# Fitting a minibinder to the strand edge of a JAB domain

An exposed strand edge poses two chemical problems at once. Its backbone needs hydrogen-bond partners in the right register, while the side chains around it need cover of the right size and polarity. On this target, a JAB domain-containing protein from Cyanobacteriota, the edge lay beside aromatic and aliphatic residues, with an arginine-bearing loop nearby. The binder was an 86-residue miniprotein.

Target sequence: MIIPALINYQFATSTTLPPIAGKMMEYWVAGNGVFVRAARQGLSACIPVNQCSIRGLPHLTPYFHLQYPLVPASLVLKMLQKSQAVGCQEILFYLCFTDGEWHLHIPEQTATFTSVTPVEATSLFYETAMIEVHSHHSMSAQFSATDDEEESGKFRIFAVLGEIFTNSHICVRLGAYSHFWQIPANWIFELPSCLTDVMP

Starting binder: NKLSLAEYKAMKEIAQAILQHKAKLGLFRDSGVAIMTEEETGIRYRFEFEIDEDGNVDVEIYEIDPETGEEELVAKMTILKSDLNQ

Backbone model:
């Protein structure tokens, strides 16, 4: 049986949305487009999916709320240094917030020049990670189609490091299942001076 | 058509936004269905989409009675291919 391509939408009647009704995610139709809304412990968001004009409906302003402090520059540097140490090979990091602080975890993983996949995808860190960071080493800090495919189905923050041997860059996005919204890196990370956000 | 002119125009714009969203997700090929709910009233609308041979999309909109679940066709419209590519 083919699961029908049924999508449930709600239309906005106010610029303030009602509380999330226990669904994993919601689609909202507003005067300025379609939005996806999702929540988990520590993170909530309402981000644009497409942009259009619908008369007679109120407009929504995109947002997200991460209820944790910025990731310290020391952990950002540690990820960059470990990425440099593995050479021209991708590396994946998880960041989890527990007991009042950020914890960096490097899962057991299989990595190549162009890919990285964790070996134990059902580990506690895999399911509870709030932020995933991976390195494209010498290549640009740009999410690939493979990254889109692997990051779909999750509600968390994603980042990619690139050009790490010359002028290191970072790109950060919020992922709400199959929808992505690029955000400034300094909303999430205390950026060390050696790391530049691709977003101006 | 059981909608006022203003309701009809708004529903057409909503149908277009839904089509564009489903296409972006890769979930629309030649037909599709969407449910839209007004949160305050619980009234639901079922949108049926069918692409024609020219690439335009025929849309039928049903209102679903919240108490009985019975559906009534309230509008039919066509969304032009040119309007979907904007």
């Amino acid at each position: 049986m083919i699961i029908p391509a049924l999508i449930n939408y709600q239309f906005a009647t106010s610029t303030t949305l009602p509380p999330i009704a226990g669904k994993m995610m919601e689609y909202w139709v507003a005067g300025n487009g379609v939005f996806v809304r999702a929540a988990r412990q520590g993170l909530s968001a309402c981000i644009p999916v497409n942009q259009c004009s619908i008369r007679g409906l109120p407009h929504l302003t995109p947002y997200f709320h991460l209820q944790y402090p910025l990731v310290p520059a020391s952990l950002v540097l540690k990820m960059l240094q470990k990425s440099q140490a593995v050479g021209c090979q991708e590396i994946l990091f998880y960041l989890c917030f527990t007991d009042g602080e950020w914890h960096l975890h490097i899962p057991e993983q299989t990595a190549t020049f162009t890919s990285v996949t964790p070996v134990e995808a059902t580990s506690l860190f895999y399911e509870t990670a709030m932020i995933e960071v991976h390195s494209h080493h010498s290549m640009s800090a740009q999410f690939s189609a493979t990254d889109d495919e692997e990051e779909s189905g999750k509600f968390r923050i994603f980042a990619v490091l690139g050009e790490i041997f010359t002028n290191s860059h970072i790109c950060v996005r919020l992922g709400a299942y199959s929808h992505f919204w690029q955000i400034p890196a300094n909303w999430i990370f205390e950026l060390p001076s050696c790391l530049t956000d691709v977003m101006p | 058509n059981k909608l006022s002119l203003a309701e009809y125009k708004a529903m057409k714009e909503i149908a277009q936004a839904i089509l564009q969203h489903k296409a972006k997700l890769g979930l629309f090929r030649d037909s599709g269905v969407a449910i839209m709910t007004e949160e305050e009233t619980g009234i639901r609308y079922r949108f049926e989409f069918e692409i024609d041979e020219d690439g335009n999309v025929d849309v039928e909109i049903y209102e679903i009675d919240p108490e009985t679940g019975e559906e009534e066709l309230v509008a039919k419209m066509t969304i032009l291919k040119s309007d979907l590519n904007q």

All structures and binding outcomes described here were predicted by a model, and none was measured at the bench.

In the starting design, the binder's first strand ran along the target's edge, with binder I35 and T37 making backbone hydrogen bonds in the stretch from target I7 to Y9. The binder's first helix lay alongside, reaching from target I54 and R55 to target Y9, V49 and H179. Each variant was made from the best design so far, called the parent, and compared with it.

## The helix face and its neighbouring strand

Variant 1, A17->K, had weaker predicted binding than the parent. Binder A17 sat midway along the contact face of the helix, just grazing target V34, N50, C52 and I54. With lysine there, the binder could not be placed reliably. A long, charged side chain probably fitted poorly in this close, largely nonpolar space, so sparse contacts need not mean spare room.

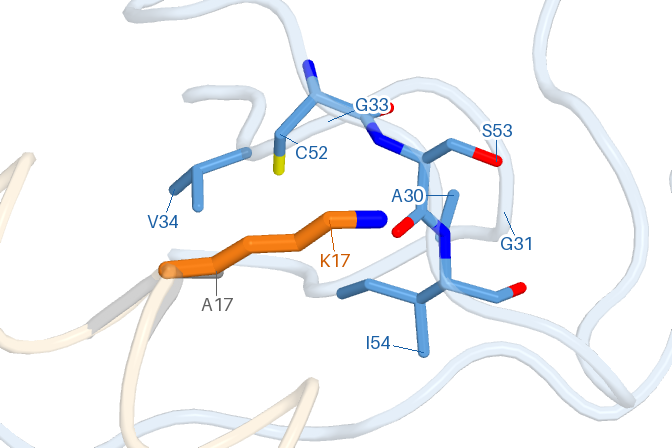
A17->K is laid onto the parent's pose near target V34, C52 and I54, with the old side chain gray, the new one orange and target residues blue. Only one of the repeated predictions is pictured each time, with dashes for its possible hydrogen bonds; the text follows the consensus of the predictions, so the two can differ.

Variant 2 combined H21->Y + T37->Y, and predicted binding weakened. On the helix, binder H21 had hydrogen-bonded to target Y9 and nestled among Y9, Y27, V34 and V49. On the strand, binder T37 had paired with the backbone of target Y9. The variant gave no dependable complex. Either tyrosine could have crowded the interface, and their effects could not be separated.

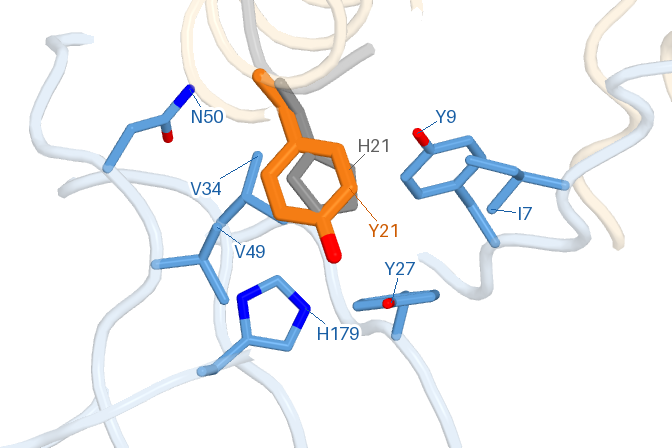
H21->Y is overlaid on the parent's pose among target Y9, Y27, V34 and V49.

With E13->R + I14->V, variant 3 was predicted to bind more weakly. Binder E13 had formed a salt bridge with target R55, hydrogen-bonded to its backbone and rested against target I54. Its helix neighbour I14 had touched target I54 and L57. The new arrangement was uncertain, but arginine would have set a positive charge against target R55, and valine would have shortened a hydrophobic contact.

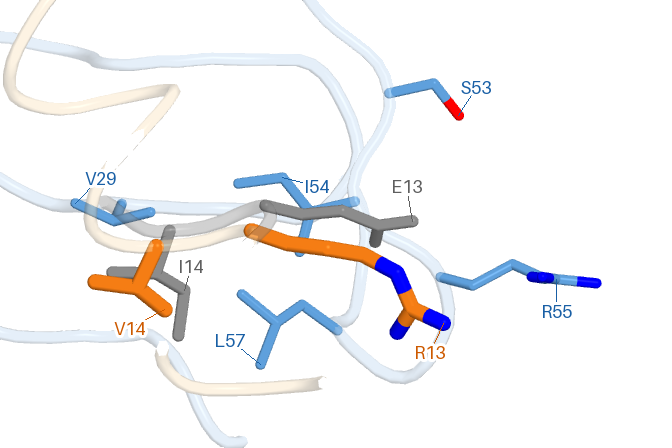
E13->R + I14->V is shown beside target V29, I54, R55 and L57.

Predicted binding was also weaker for variant 4, A17->K + I18->M. In the parent, binder I18 lay against target Y9, next to the lightly engaged binder A17. No trustworthy pose emerged. Because the lysine had been unfavourable alone, this result said little about the methionine.

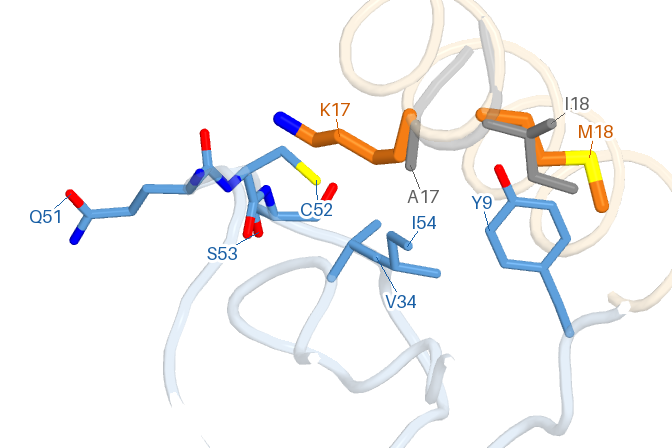
A17->K + I18->M is placed on the parent's pose with target Y9, V34, C52 and I54.

Variant 5 carried only E13->Y, which weakened predicted binding. The glutamate's hold on target I54 and R55 gave way to an unresolved binding mode. Tyrosine can stack against arginine but carries no negative charge, so the missing salt bridge was a plausible cause.

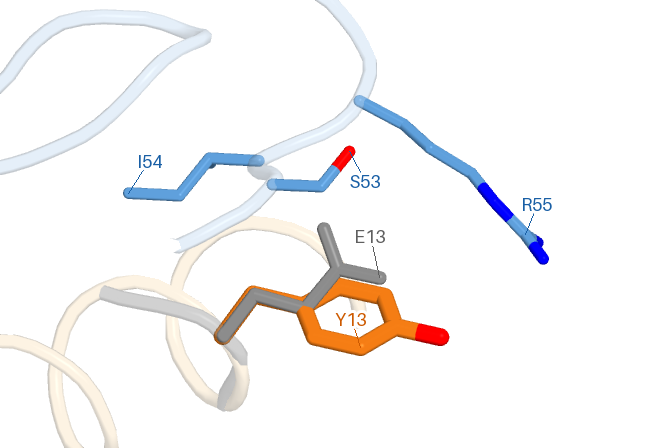
E13->Y appears next to target S53, I54 and R55.

In variant 6, E13->I + L25->N gave weaker predicted binding. The edits lay toward opposite ends of the helix face, where binder E13 had paired with target R55 and binder L25 had leaned on target H179. The model found no convincing placement. Losing the charge at one end or the hydrophobic cover at the other could have been responsible.

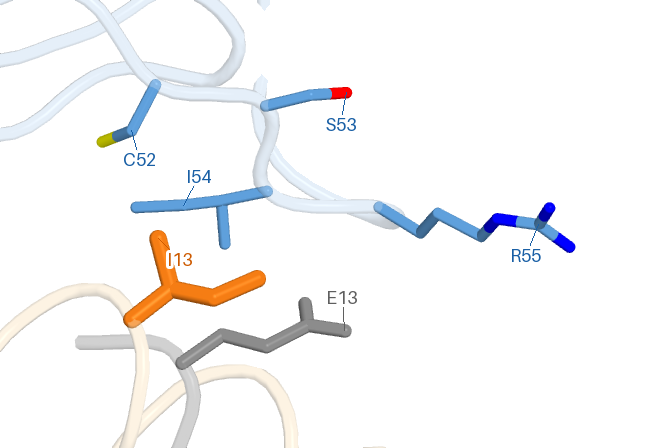
E13->I is shown with target C52, S53, I54 and R55.

Variant 7, H21->F, was predicted to bind more weakly, leaving the starting design as the parent. Phenylalanine could not reproduce the histidine's hydrogen bond to target Y9, and it brought a larger ring toward target Y27, V34 and V49. Without a reliable pose, this variant alone could not distinguish lost polarity from added bulk.

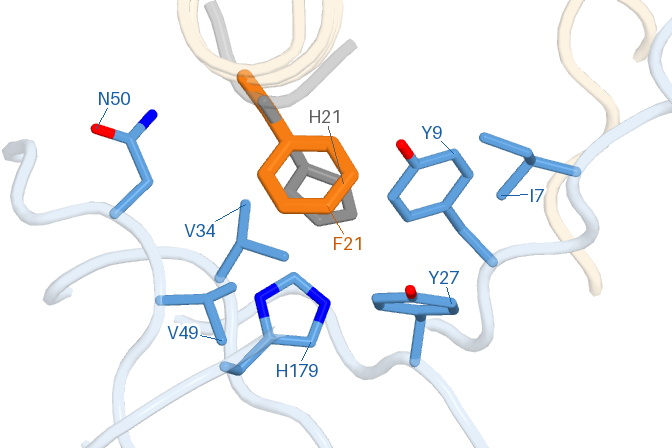
H21->F is viewed among target Y9, Y27, V34 and V49.

## Around target R55, I7 and Y9

Variant 8, K9->E, strengthened predicted binding and became the parent. Binder K9, early in the helix, had held a positive charge close to target R55. The glutamate settled against that arginine, although no salt bridge was seen between them. Relief of charge repulsion was the likely benefit, and it apparently outweighed the loss of contact between binder H21 and target V34.

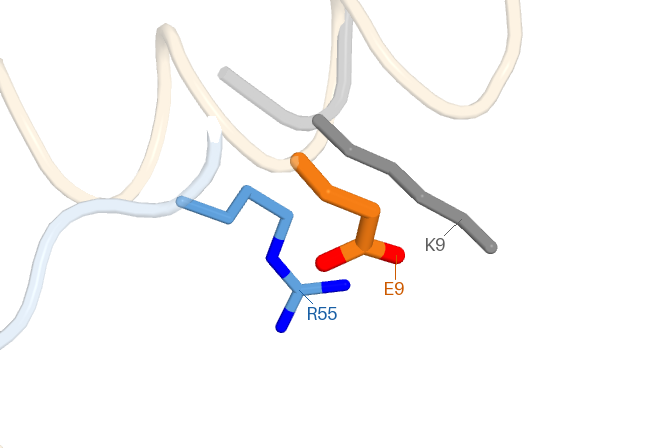
K9->E is shown beside target R55.

Predicted binding grew stronger in variant 9, K22->M + V33->T, and both edits were carried forward. In the parent, binder K22 on the helix only brushed target A5, I7 and Y9, whereas methionine made a nonpolar contact with I7. On the binder's strand, threonine touched target L6 as valine had. The methionine offered the more visible explanation, but neither edit was tested alone.

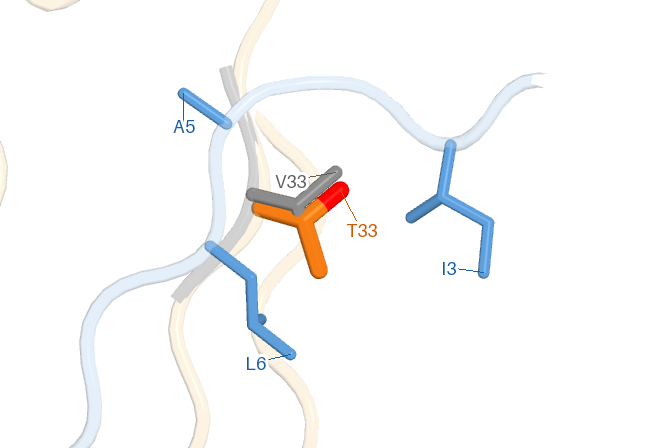
V33->T is drawn with target I3, A5 and L6.

Variant 10, E13->F + K24->V, had far weaker predicted binding. Two polar links from the helix were at stake: binder E13 to target R55, and binder K24 to the backbone of target V49. Neither replacement has a side chain able to make such bonds, and the complex was no longer well defined. The cost of each edit remained unknown.

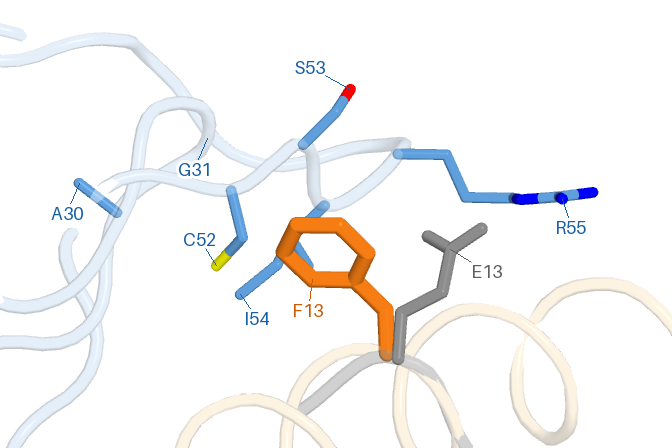
E13->F is superimposed on the parent's pose near target C52, I54 and R55.

The single edit I18->M gave variant 11 stronger predicted binding, making it the new parent. Methionine lay against target Y9, as isoleucine had, and the contact changes appeared elsewhere. The backbone of binder A17 gained a hydrogen bond to target N50, and binder M36 reached target V29. Meanwhile, target T13 lost a hydrogen bond from binder E39 and close packing with binder E40. The flexible, unbranched methionine may have let helix and strand seat more closely, a benefit that the lysine could have masked in variant 4.

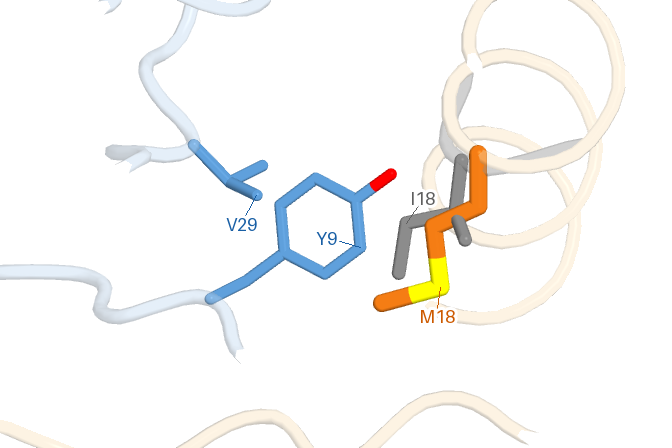
I18->M is shown with target Y9 and V29.

For variant 12, E13->A + M18->I, predicted binding was much weaker. Binder A13 still touched target I54 but lost both the salt bridge and the hydrogen bond to target R55. Binder I18 retained contact with target Y9. Elsewhere, binder E9, M22 and M36 came away from target R55, I7 and V29, respectively. The large drop probably combined the removal of a polar anchor with the reversal of a helpful edit.

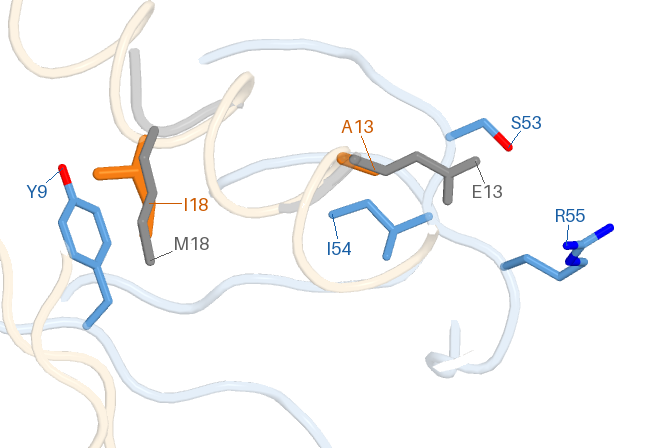
E13->A + M18->I is pictured with target Y9, S53, I54 and R55.

## The strand edge and the adjoining hydrophobic surface

Variant 13, H21->N + T33->I, left predicted binding about the same and was not kept. Binder N21 preserved the hydrogen bond to target Y9 and the contacts with target Y27 and V49. Binder I33 kept backbone pairing with target I7 but lacked the threonine's links to target A5 and L6, and binder E39 lost its backbone bond to target F11. Asparagine seemed an adequate stand-in for histidine, though the contacts did not explain why the other losses cost so little.

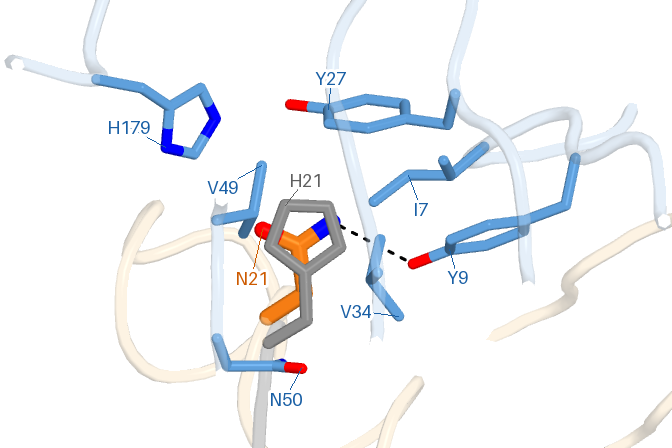
H21->N is shown among target Y9, Y27, V34 and V49.

Variant 14 introduced T37->Y + E38->L on the strand and was predicted to bind more weakly. Binder T37 had paired with the backbone of target Y9 and F11, but Y37 paired with target I7 and Y9 and touched L6. Binder L38 spread over target Y9, Q10 and F11, where the glutamate had met only F11. The pose shifted, creating some contacts while separating binder M22, T33 and A34 from target I7, L6 and Y9. The strand appeared to have slid into a less favourable register.

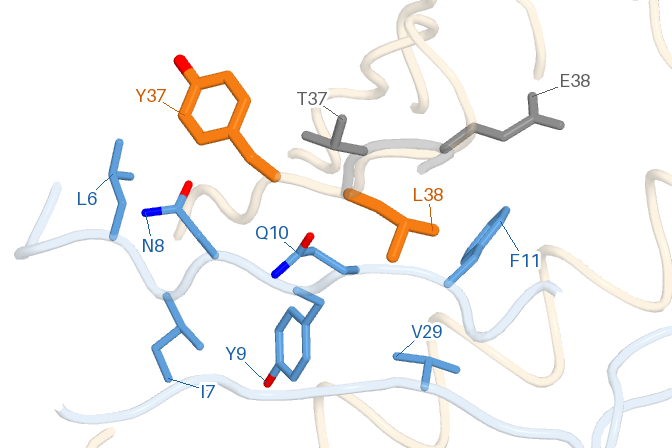
T37->Y + E38->L is shown along target L6 to F11, with the parent laid onto the new pose.

Predicted binding became far weaker with I14->K in variant 15. In the parent, binder I14 sat against target V29 and I54, and its replacement left no credible docked structure. Those aliphatic neighbours offer nothing to compensate a charge, so burying lysine there was probably costly.

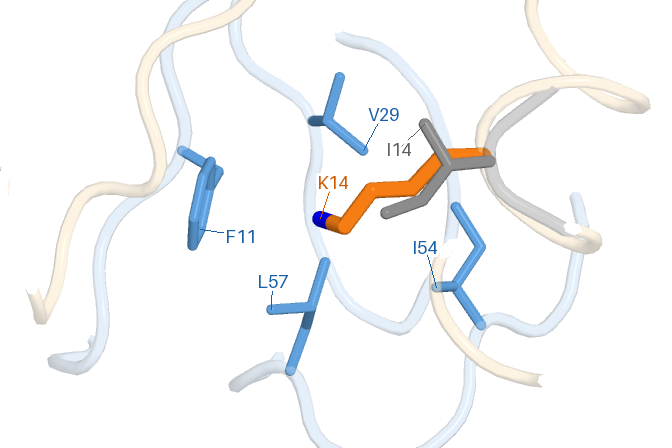
I14->K is set onto the parent's pose near target F11, V29, I54 and L57.

Variant 16, E40->D + Y45->Q, showed weaker predicted binding. In the loop after the binder's first strand, E40 had hydrogen-bonded to target T13, while the shorter aspartate merely touched it. On the second strand, binder Y45 had covered target F11, but glutamine made no consistent contact with the target. Either shorter reach or lost aromatic packing could have accounted for the result.

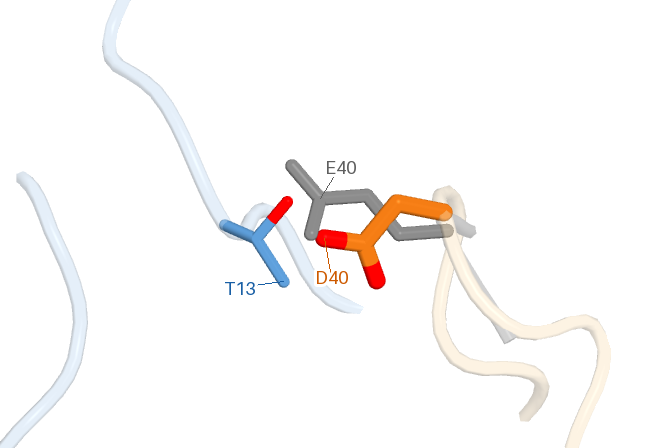
E40->D is drawn beside target T13.

## The surroundings of target Y9

With H21->V, variant 17 was essentially unchanged in predicted binding, and the parent stayed. Valine gave up the hydrogen bond to target Y9 and the packing with Y9 and Y27, lying against target V34 and V49 instead. Binder Q20 gained a hydrogen bond to target N50, while binder M22 lost contact with target I7. The histidine's hydrogen bond therefore looked dispensable. Size better explained why valine and asparagine were tolerated while the phenylalanine and tyrosine variants fell behind, although those larger rings were tried on an earlier parent.

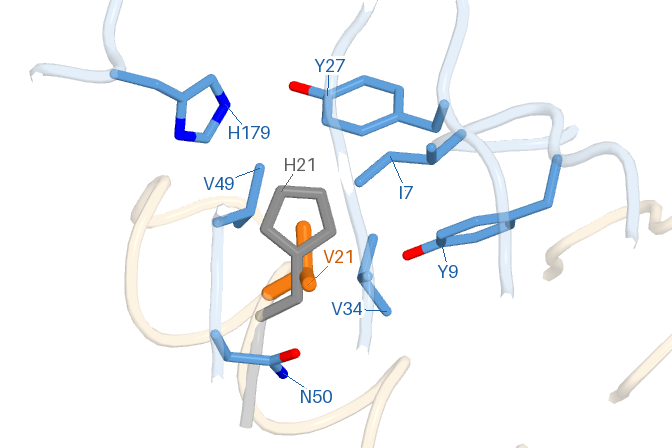
H21->V appears with target Y9, Y27, V34, V49 and N50.

Variant 18, M18->H + I35->V, weakened predicted binding. Binder H18 kept the contact with target Y9, added a hydrogen bond to it and reached target I7. Binder V35 maintained the backbone pairing with target I7 and Y9 and also touched L6. However, binder I14 and M36 both lost contact with target V29, and binder L27 left target I7. The local gains may have come at the expense of hydrophobic packing across the interface, though neither edit could be singled out.

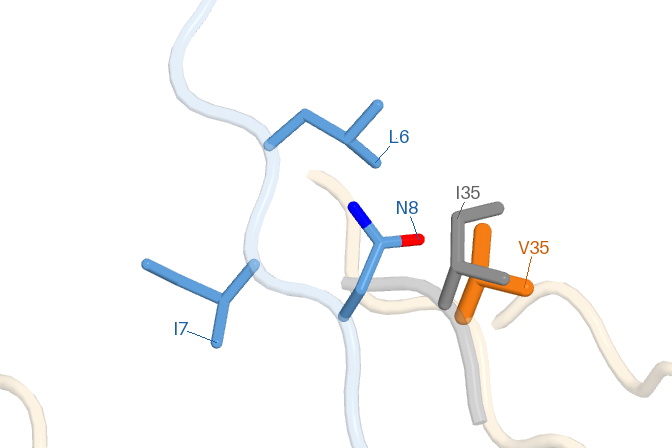
I35->V is shown alongside target L6, I7 and N8.

## The whole interface

The best design overall was variant 11, carrying K9->E + I18->M + K22->M + V33->T. Its predicted binding was far stronger than that of the starting design, and its interface was modelled with confidence.

Final binder: NKLSLAEYEAMKEIAQAMLQHMAKLGLFRDSGTAIMTEEETGIRYRFEFEIDEDGNVDVEIYEIDPETGEEELVAKMTILKSDLNQ

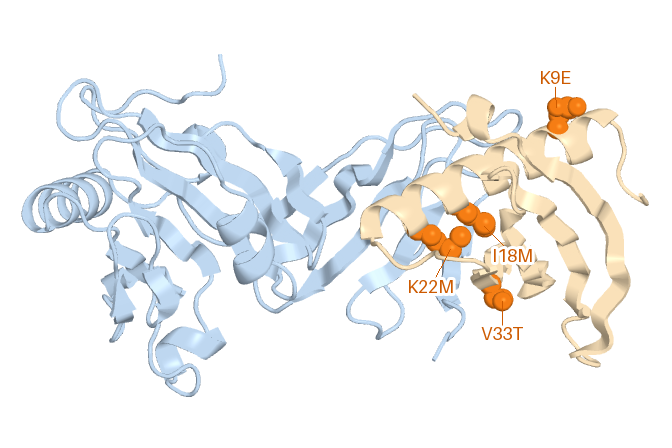
The final complex is shown with the target pale blue, the binder pale orange and the side chains that differ from the start as orange spheres.

The predictions favoured a binder whose strand and following loop, from T33 to E39, paired with the target backbone from A5 to F11. Binder M36 and Y45 added cover over target F11, and binder E40 reached target T13 with a hydrogen bond. Near target R55, the preference was for glutamate at binder positions 9 and 13, and every variant that replaced E13 had weaker predicted binding.

Along the binder's helix, the favoured pattern was an aliphatic residue at 14, a small one at 17 and methionine at 18. Position 21 accepted modestly sized side chains, polar or not, while M22 and T33 were supported only as a pair. The predictions argued against lysine at binder positions 9, 14 and 17, a six-membered aromatic ring at 21, and strand edits that shifted the backbone register.